The target is a toxin from Alphaproteobacteria.

Target sequence: MAHIHLQQKAQRDLIGLWQYSCDNWGDHQADVYLDALDQVFRLLADNPDLGVPCDEVRKGLRKQIHEKHLILYRTTGDTIQIIRVLAASMDYEAHLLK

Starting binder: MNEELLKKIKEGKKIVEKLLAKFDPGYAKPVKEIRNSVPPNSPFAKELVRILDHLISVIENKHYIPIMKRVFLIIIYQRLEALEKKIKEAL

Predicted structure:
């Protein structure tokens, strides 16, 4: 089973996503959404080729959409690295460089 | 009453700090003791109970990946800090 690592920016993305969801829909819905993302991370760890390759942005990078968010990740050895969790409407190429 | 809530919030924050340093599901018991000691007799008290119930749920959930538990613990710490600030501003 692959190990899952959340990069620091991905952790901050999740905290910010939770806060935004809580402000708009309450803490229960925010928790439900993060629970769903936990399950998606597990799915990607079991099926690392599931996301769409986006090597044109960064070699080895893959993207997976869940609801209204884009998960950017890559694999290194037996570890899946969650790089970012961004709004699906966002220009993720620009946000990766920042 | 608000001073007592602040004391309980500080106790809760210390437990979250210990969990972030080294996760131990045994901390659910002292969180439950704090939670059960809070009479839900004000909006602040009700909010504290809600946060502590969330913390207990995170501590006892065996299905989260470990790094996601850390994300939730950070969120709970921030919720406790936000509540602490609201109470201090109301004094």
């Amino acid at each position: 089973m692959a190990h899952i690592h959340l990069q620091q920016k991905a952790q901050r993305d999740l905290i910010g996503l939770w806060q935004y969801s809580c402000d708009n829909w309450g803490d229960h819905q925010a928790d439900v959404y993060l629970d769903a993302l936990d399950q998606v991370f597990r799915l990607l760890a079991d099926n690392p080729d599931l996301g769409v390759p986006c090597d044109e942005v960064r070699k080895g990078l893959r993207k997976q959409i869940h609801e209204k968010h884009l998960i950017l990740y890559r694999t290194t050895g037996d570890t899946i690295q969650i790089i970012r969790v961004l709004a699906a409407s966002m220009d993720y190429e620009a946000h990766l460089l920042k | 009453m608000n001073e007592e809530l602040l004391k309980k919030i500080k106790e809760g924050k210390k437990i979250v700090e210990k969990l972030l340093a080294k996760f131990d599901p045994g901390y659910a018991k002292p969180v439950k003791e704090i939670r059960n000691s809070v009479p839900p007799n004000s909006p602040f008290a009700k909010e504290l109970v809600r946060i502590l119930d969330h913390l207990i749920s995170v501590i006892e959930n065996k299905h989260y990946i470990p790094i996601m538990k850390r994300v939730f613990l950070i969120i709970i710490y921030q919720r406790l800090e936000a509540l602490e600030k609201k109470i201090k501003e109301a004094l």

All structures and outcomes here are computed predictions, and none has been confirmed by experiment.

The mutant H63Y/R79L is predicted to bind much more weakly than the starting design, and no reliable pose emerges. Originally, loop residue H63 makes a backbone hydrogen bond to the target's R42, while R79, on helix 4, lies against target W18 and forms a salt bridge with target D27. Tyrosine could keep a backbone bond, but leucine has no charge, so the salt bridge is the likelier casualty.

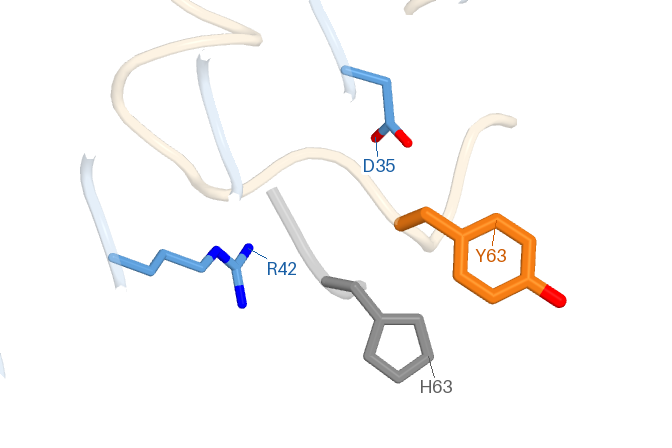
H63Y near target D35 and R42, with the old side chain gray, the new one orange and target residues blue. Here and below, any dashes link polar atoms that lie close in one sampled model; the text goes by what most predictions agree on, which may be fewer bonds.

R50Q/I74F is expected to hurt badly, leaving the binder's placement uncertain. R50, on helix 3, also pairs with target D27, and I74, on helix 4, rests on target I15. Glutamine gives up the charge and phenylalanine adds a bulky ring; either could be responsible.

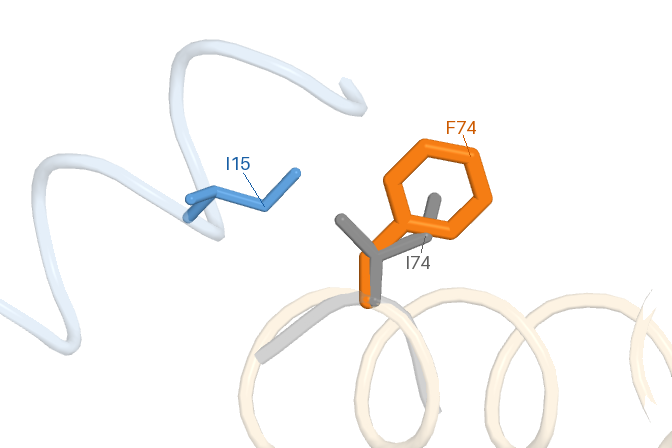
I74F beside target I15, with the mutant laid onto the earlier pose.

With M68I/V71E, predicted binding falls sharply and the model cannot settle on a complex. Both positions are on helix 4, M68 contacting target L14, D38 and F41, and V71 target Q11 and L14. Burying a carboxylate by that leucine is probably costly, and branched isoleucine may lack methionine's reach.

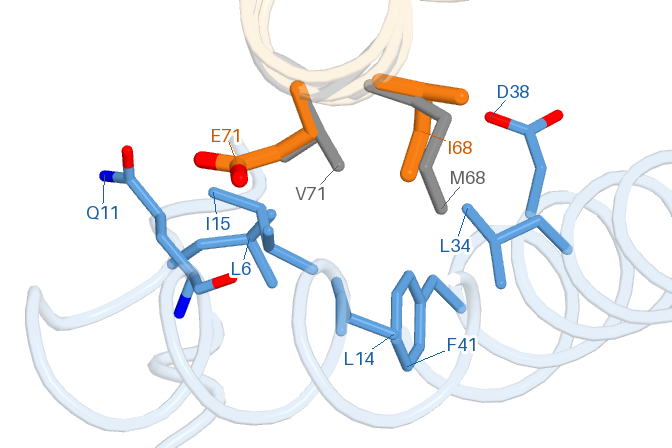
M68I/V71E laid onto the earlier pose, near target Q11, L14, D38 and F41.

R50E/F72K/R79N is predicted to bind far more weakly, again without a dependable pose. Both binder arginines that pair with target D27 are gone, one replaced by a like charge that should repel it. Lysine also displaces the helix 4 ring that covered target D31 and L34.

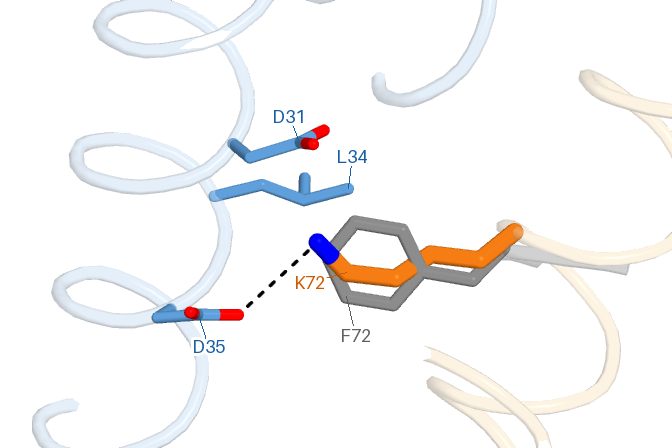
F72K with target D31, L34 and D35.

V71I/F72Y is expected to help, and this mutant becomes the current lead. Y72 keeps the contact with target L34 and adds hydrogen bonds to target D35 and the backbone of target D31, plausibly because a ring with a hydroxyl suits a hydrophobic patch edged by acids. I71 stays on target Q11 but leaves L14. Nearby, binder M68 reaches target L34, while binder Y64 and I65 let go of target D38, and I65 of F41 too. The tyrosine is an attractive explanation, but it is not tested alone.

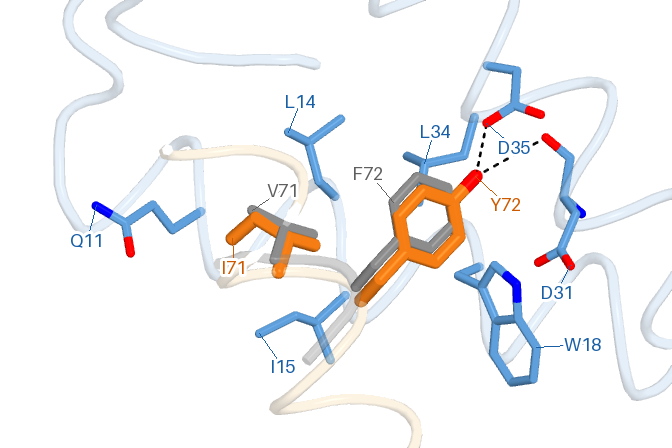
V71I/F72Y among target Q11, L14, D31, L34 and D35.

For R50V/Y72L/I74V, the prediction is much weaker binding than the current lead. L72 still meets target L34, but cannot make tyrosine's hydrogen bonds. The short valines scarcely reach their target partners, D27 for V50 and I15 for V74, and the salt bridge from position 50 disappears. Binder Y64 also loses its hydrogen bond to target D35, and renewed contact between binder I65 and target D38 evidently does not compensate.

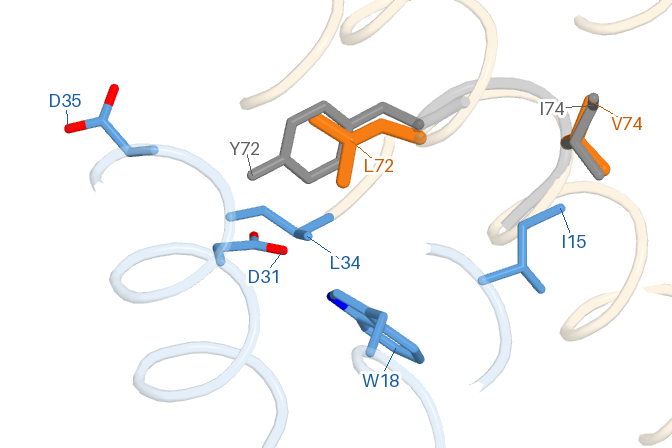
Y72L/I74V facing target I15, D31, L34 and D35.

Y64M/I75Y is expected to hurt severely, and yields no trustworthy complex. In the loop, Y64 leans on and hydrogen-bonds to target D35, a bond methionine cannot supply. I75, on helix 4, fits against target I15 and W18, where tyrosine may be too large.

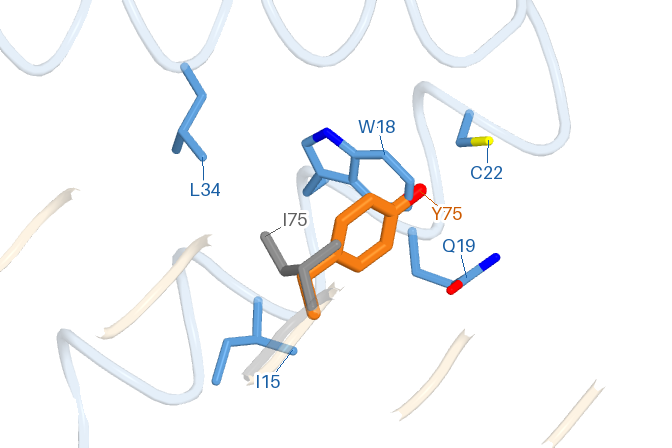
I75Y laid onto the earlier pose, beside target I15 and W18.

P30S/I56V/I67H is predicted to bind more tightly and takes over as the current lead. On helix 4, I67 touched target L6 and Q11; histidine instead lies against target I4 and L6 and hydrogen-bonds to D38, so its ring serves both a hydrophobic strand and an acid. Binder Y72 gains packing on target D31, while binder M68 loses target F41. Positions 30 and 56, on helices 2 and 3, make no lasting target contact before or after, though they could act through the fold.

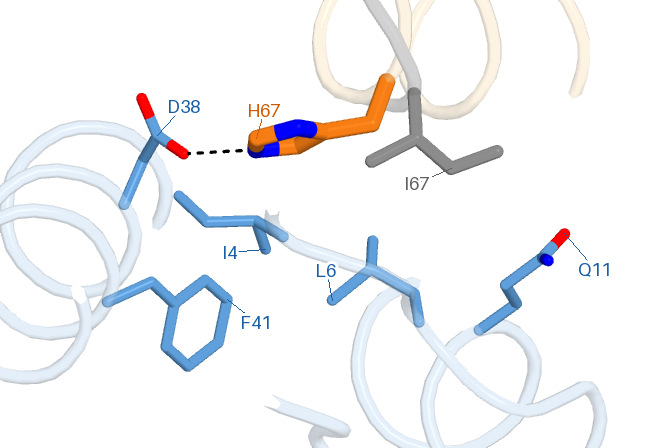
I67H with target I4, L6, Q11 and D38.

Predicted binding is far weaker for R50W/I71Y, whose pose is unresolved. Tryptophan cannot replace the salt bridge from R50 to target D27, and tyrosine may crowd the space where I71 meets target L6 and Q11.

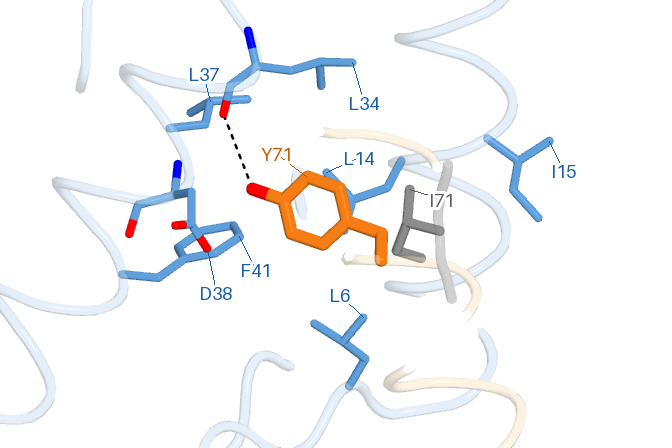
I71Y among target L6, L14, L34 and F41.

Y72I/I74Q/R79K is expected to hurt a great deal. I72 forfeits tyrosine's hydrogen bonds and only grazes target L34 and D35, while polar Q74 hardly meets target I15. K79 still lies against target W18 and D27, but its salt bridge moves to D31. Binder R50 loses its bridge too, leaving target D27 without either charged pairing. The binder's loop regains contacts with target D38 and F41, apparently to little avail.

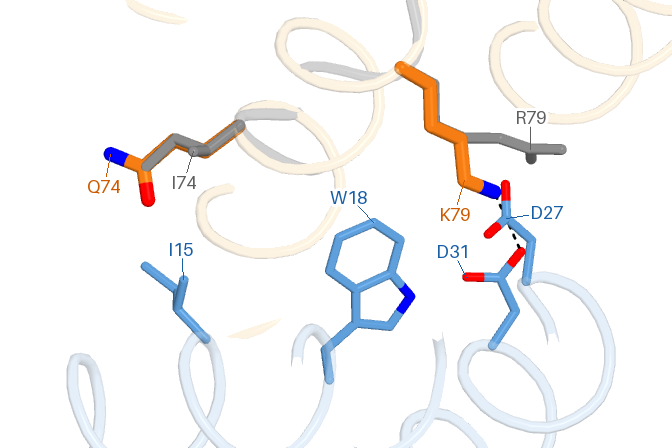
R79K/I74Q near target I15, W18, D27 and D31, with the old binder laid onto the new pose.

I65V/R70K leaves predicted binding about the same, so it is not carried forward. In the loop, valine gives up isoleucine's contact with target R42 and just brushes D38. At position 70 on helix 4, arginine and lysine both merely skim target Q11. Neither original side chain seems essential here.

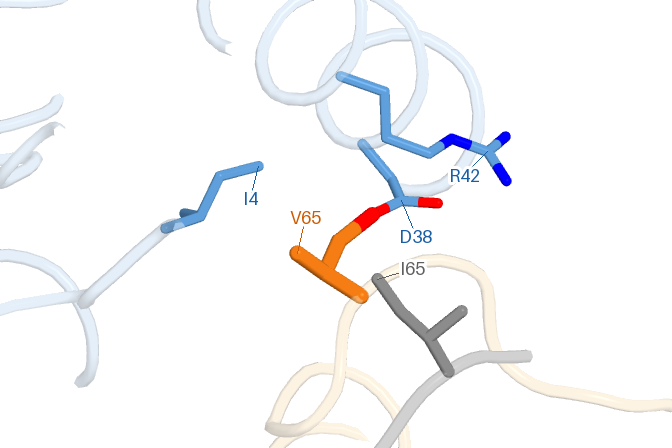
I65V near target I4, D38 and R42.

The mutant Y64I/R70V/I75V is predicted to bind much more weakly and cannot be placed with confidence. Isoleucine lacks the hydroxyl that Y64 offers target D35, and valine shortens the side chain facing target I15 and W18. R70 had little contact with target Q11 to lose, so the other two mutations are the stronger suspects.

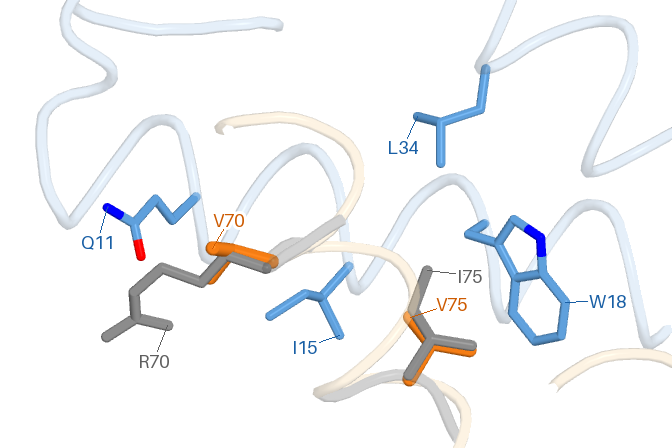
I75V/R70V with target Q11, I15 and W18.

Tighter binding is predicted for I65L/Q78N, which becomes the current lead. Leucine rests on target R42 as isoleucine did, and N78 on helix 4, like glutamine before it, is only marginally in contact with target I15. These contacts do not explain the gain. Elsewhere, binder R70 now hydrogen-bonds to target Q11 and binder I71 reaches target L14, suggesting that helix 4 may sit better.

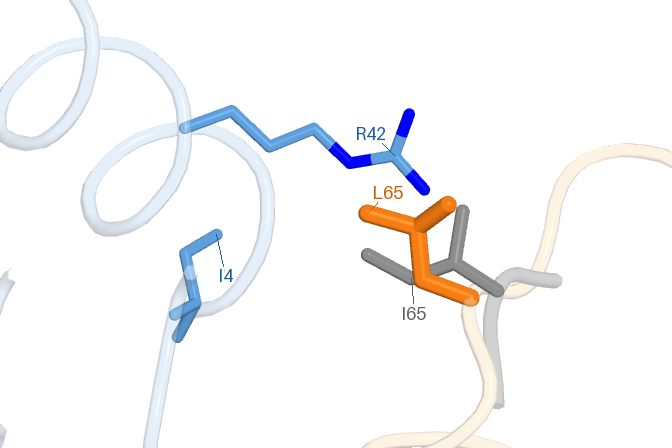
I65L beside target I4 and R42.

M68K/I74L is expected to hurt. Methionine lay against target L34 and D38; lysine leaves L34 and forms salt bridges with D35 and D38. Meanwhile, binder Y64 loses its hold on target D35, and binder H63 its backbone bond to target R42. L74 keeps the contact with target I15. The lysine may simply be competing with the loop, gaining charged pairs at the expense of existing contacts.

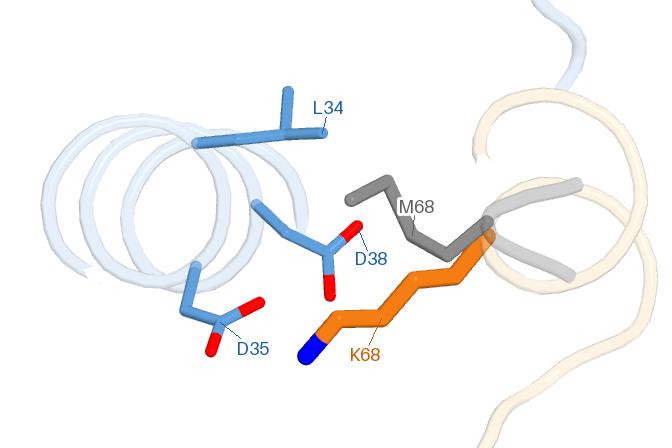
M68K with target L34, D35 and D38.

With Y64E/R79K, the model predicts far weaker binding and finds no convincing arrangement. Glutamate puts a negative charge where tyrosine bonded to target D35, which should be repulsive. Lysine retains the charge of R79, but lacks the broad guanidinium group that may suit target W18 and D27.

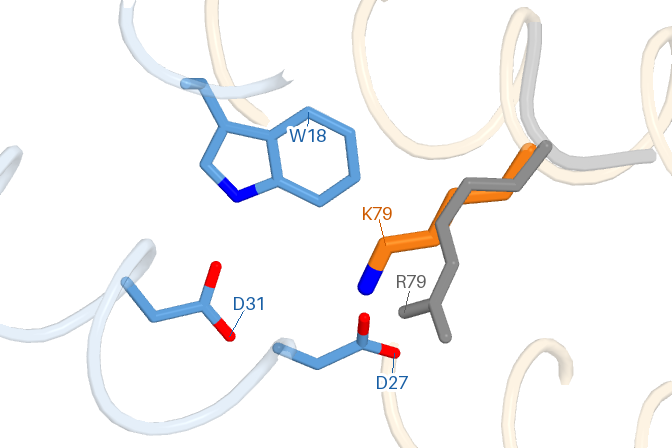
R79K near target W18, D27 and D31.

L65W/H67Y is expected to make little difference, and the current lead stands. W65 keeps target R42 and extends to I4. Y67 preserves histidine's contacts with target I4 and L6 and its hydrogen bond to D38, adding some packing on that aspartate. This edge appears to have room for larger rings without rewarding them.

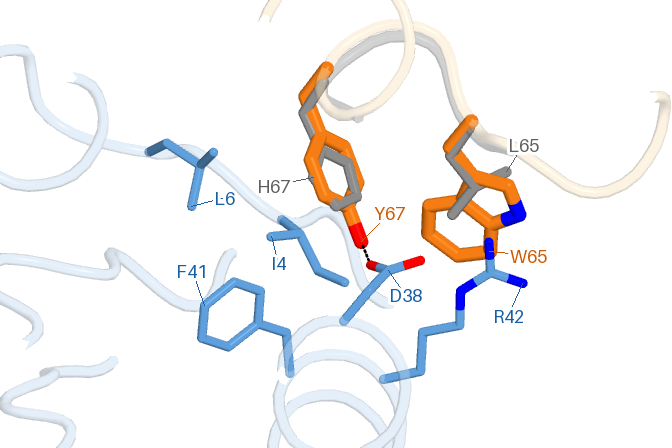
H67Y/L65W with target I4, L6, D38 and R42.

I71V/I75V is predicted to bind much more weakly, though each position loses only one carbon. I71 now spans target L6, Q11, L14 and I15, whereas valine retains just Q11 and L14. V75 still touches target I15 and W18. Looser filling of this hydrophobic surface is the likely cause, with the positions' shares unknown.

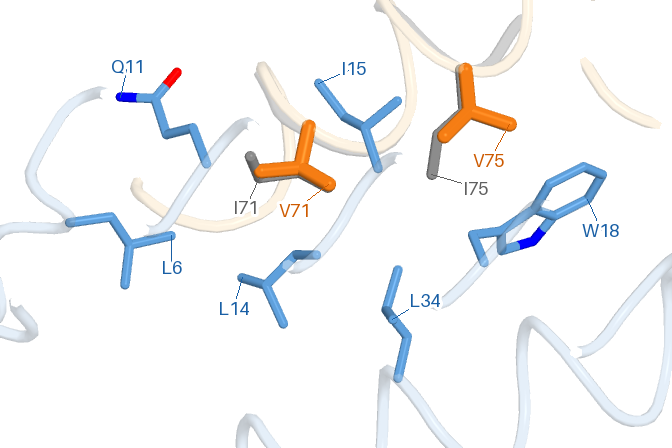
I71V/I75V against target L6, Q11, L14, I15 and W18.

Y72L/R79M is expected to hurt greatly, with no credible pose to inspect. Both replacements could offer hydrophobic contact, but leucine cannot hydrogen-bond to target D31 and D35 as Y72 does, and methionine cannot form the salt bridge from R79 to target D27.

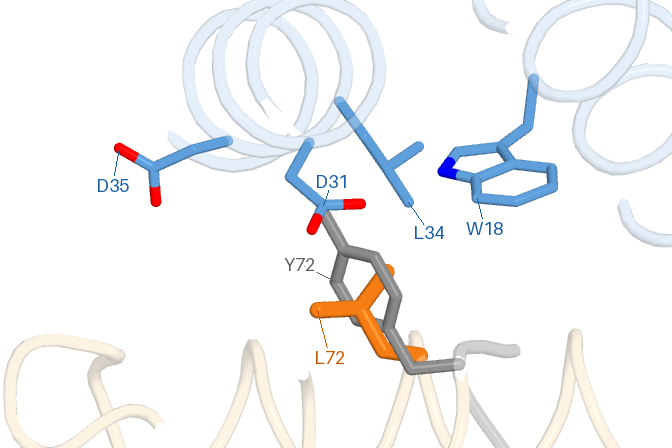
Y72L near target D31, L34 and D35.

The best design overall carries P30S/I56V/I65L/I67H/V71I/F72Y/Q78N. It has a confidently modelled interface and is predicted to bind far more tightly than the starting design.

Final binder: MNEELLKKIKEGKKIVEKLLAKFDPGYAKSVKEIRNSVPPNSPFAKELVRILDHLVSVIENKHYLPHMKRIYLIIIYNRLEALEKKIKEAL

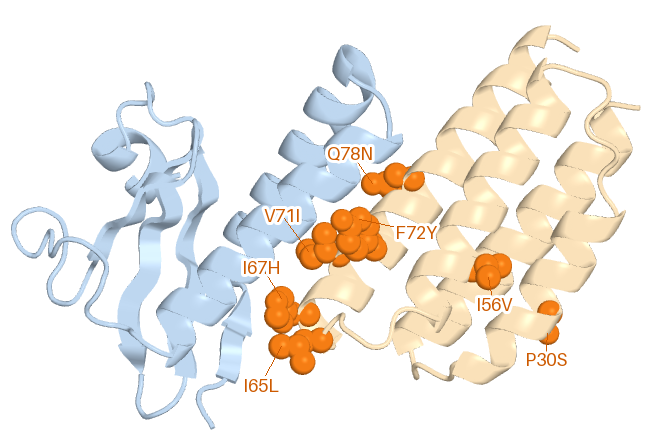
The final complex, with the target pale blue, the binder pale orange and side chains that differ from the start as orange spheres.

For this target, the predictions favor a hydrophobic helix face bordered by polar partners for the aspartates, although mutations always came in groups and individual roles are inferred. On the binder, isoleucines at 71, 74 and 75 cover the target surface formed by L6, L14, I15 and W18, with M68 against target L34. Tyrosines at 64 and 72 hydrogen-bond to target D35, and Y72 also to the backbone of target D31, whose other partner is binder H54. Arginines at 50 and 79 pair with target D27. Position 67 suits a ring that can lie on target I4 and L6 while bonding to D38, and positions 65 and 70 look more forgiving.

The predictions argue against shrinking the central isoleucines or swapping them for aromatic or polar residues, removing either tyrosine hydroxyl, replacing the arginines at 50 and 79, or placing acids opposite the target's aspartates. Added positive charge is not automatically favored either, particularly where it may displace a hydrophobic contact or an existing hydrogen bond.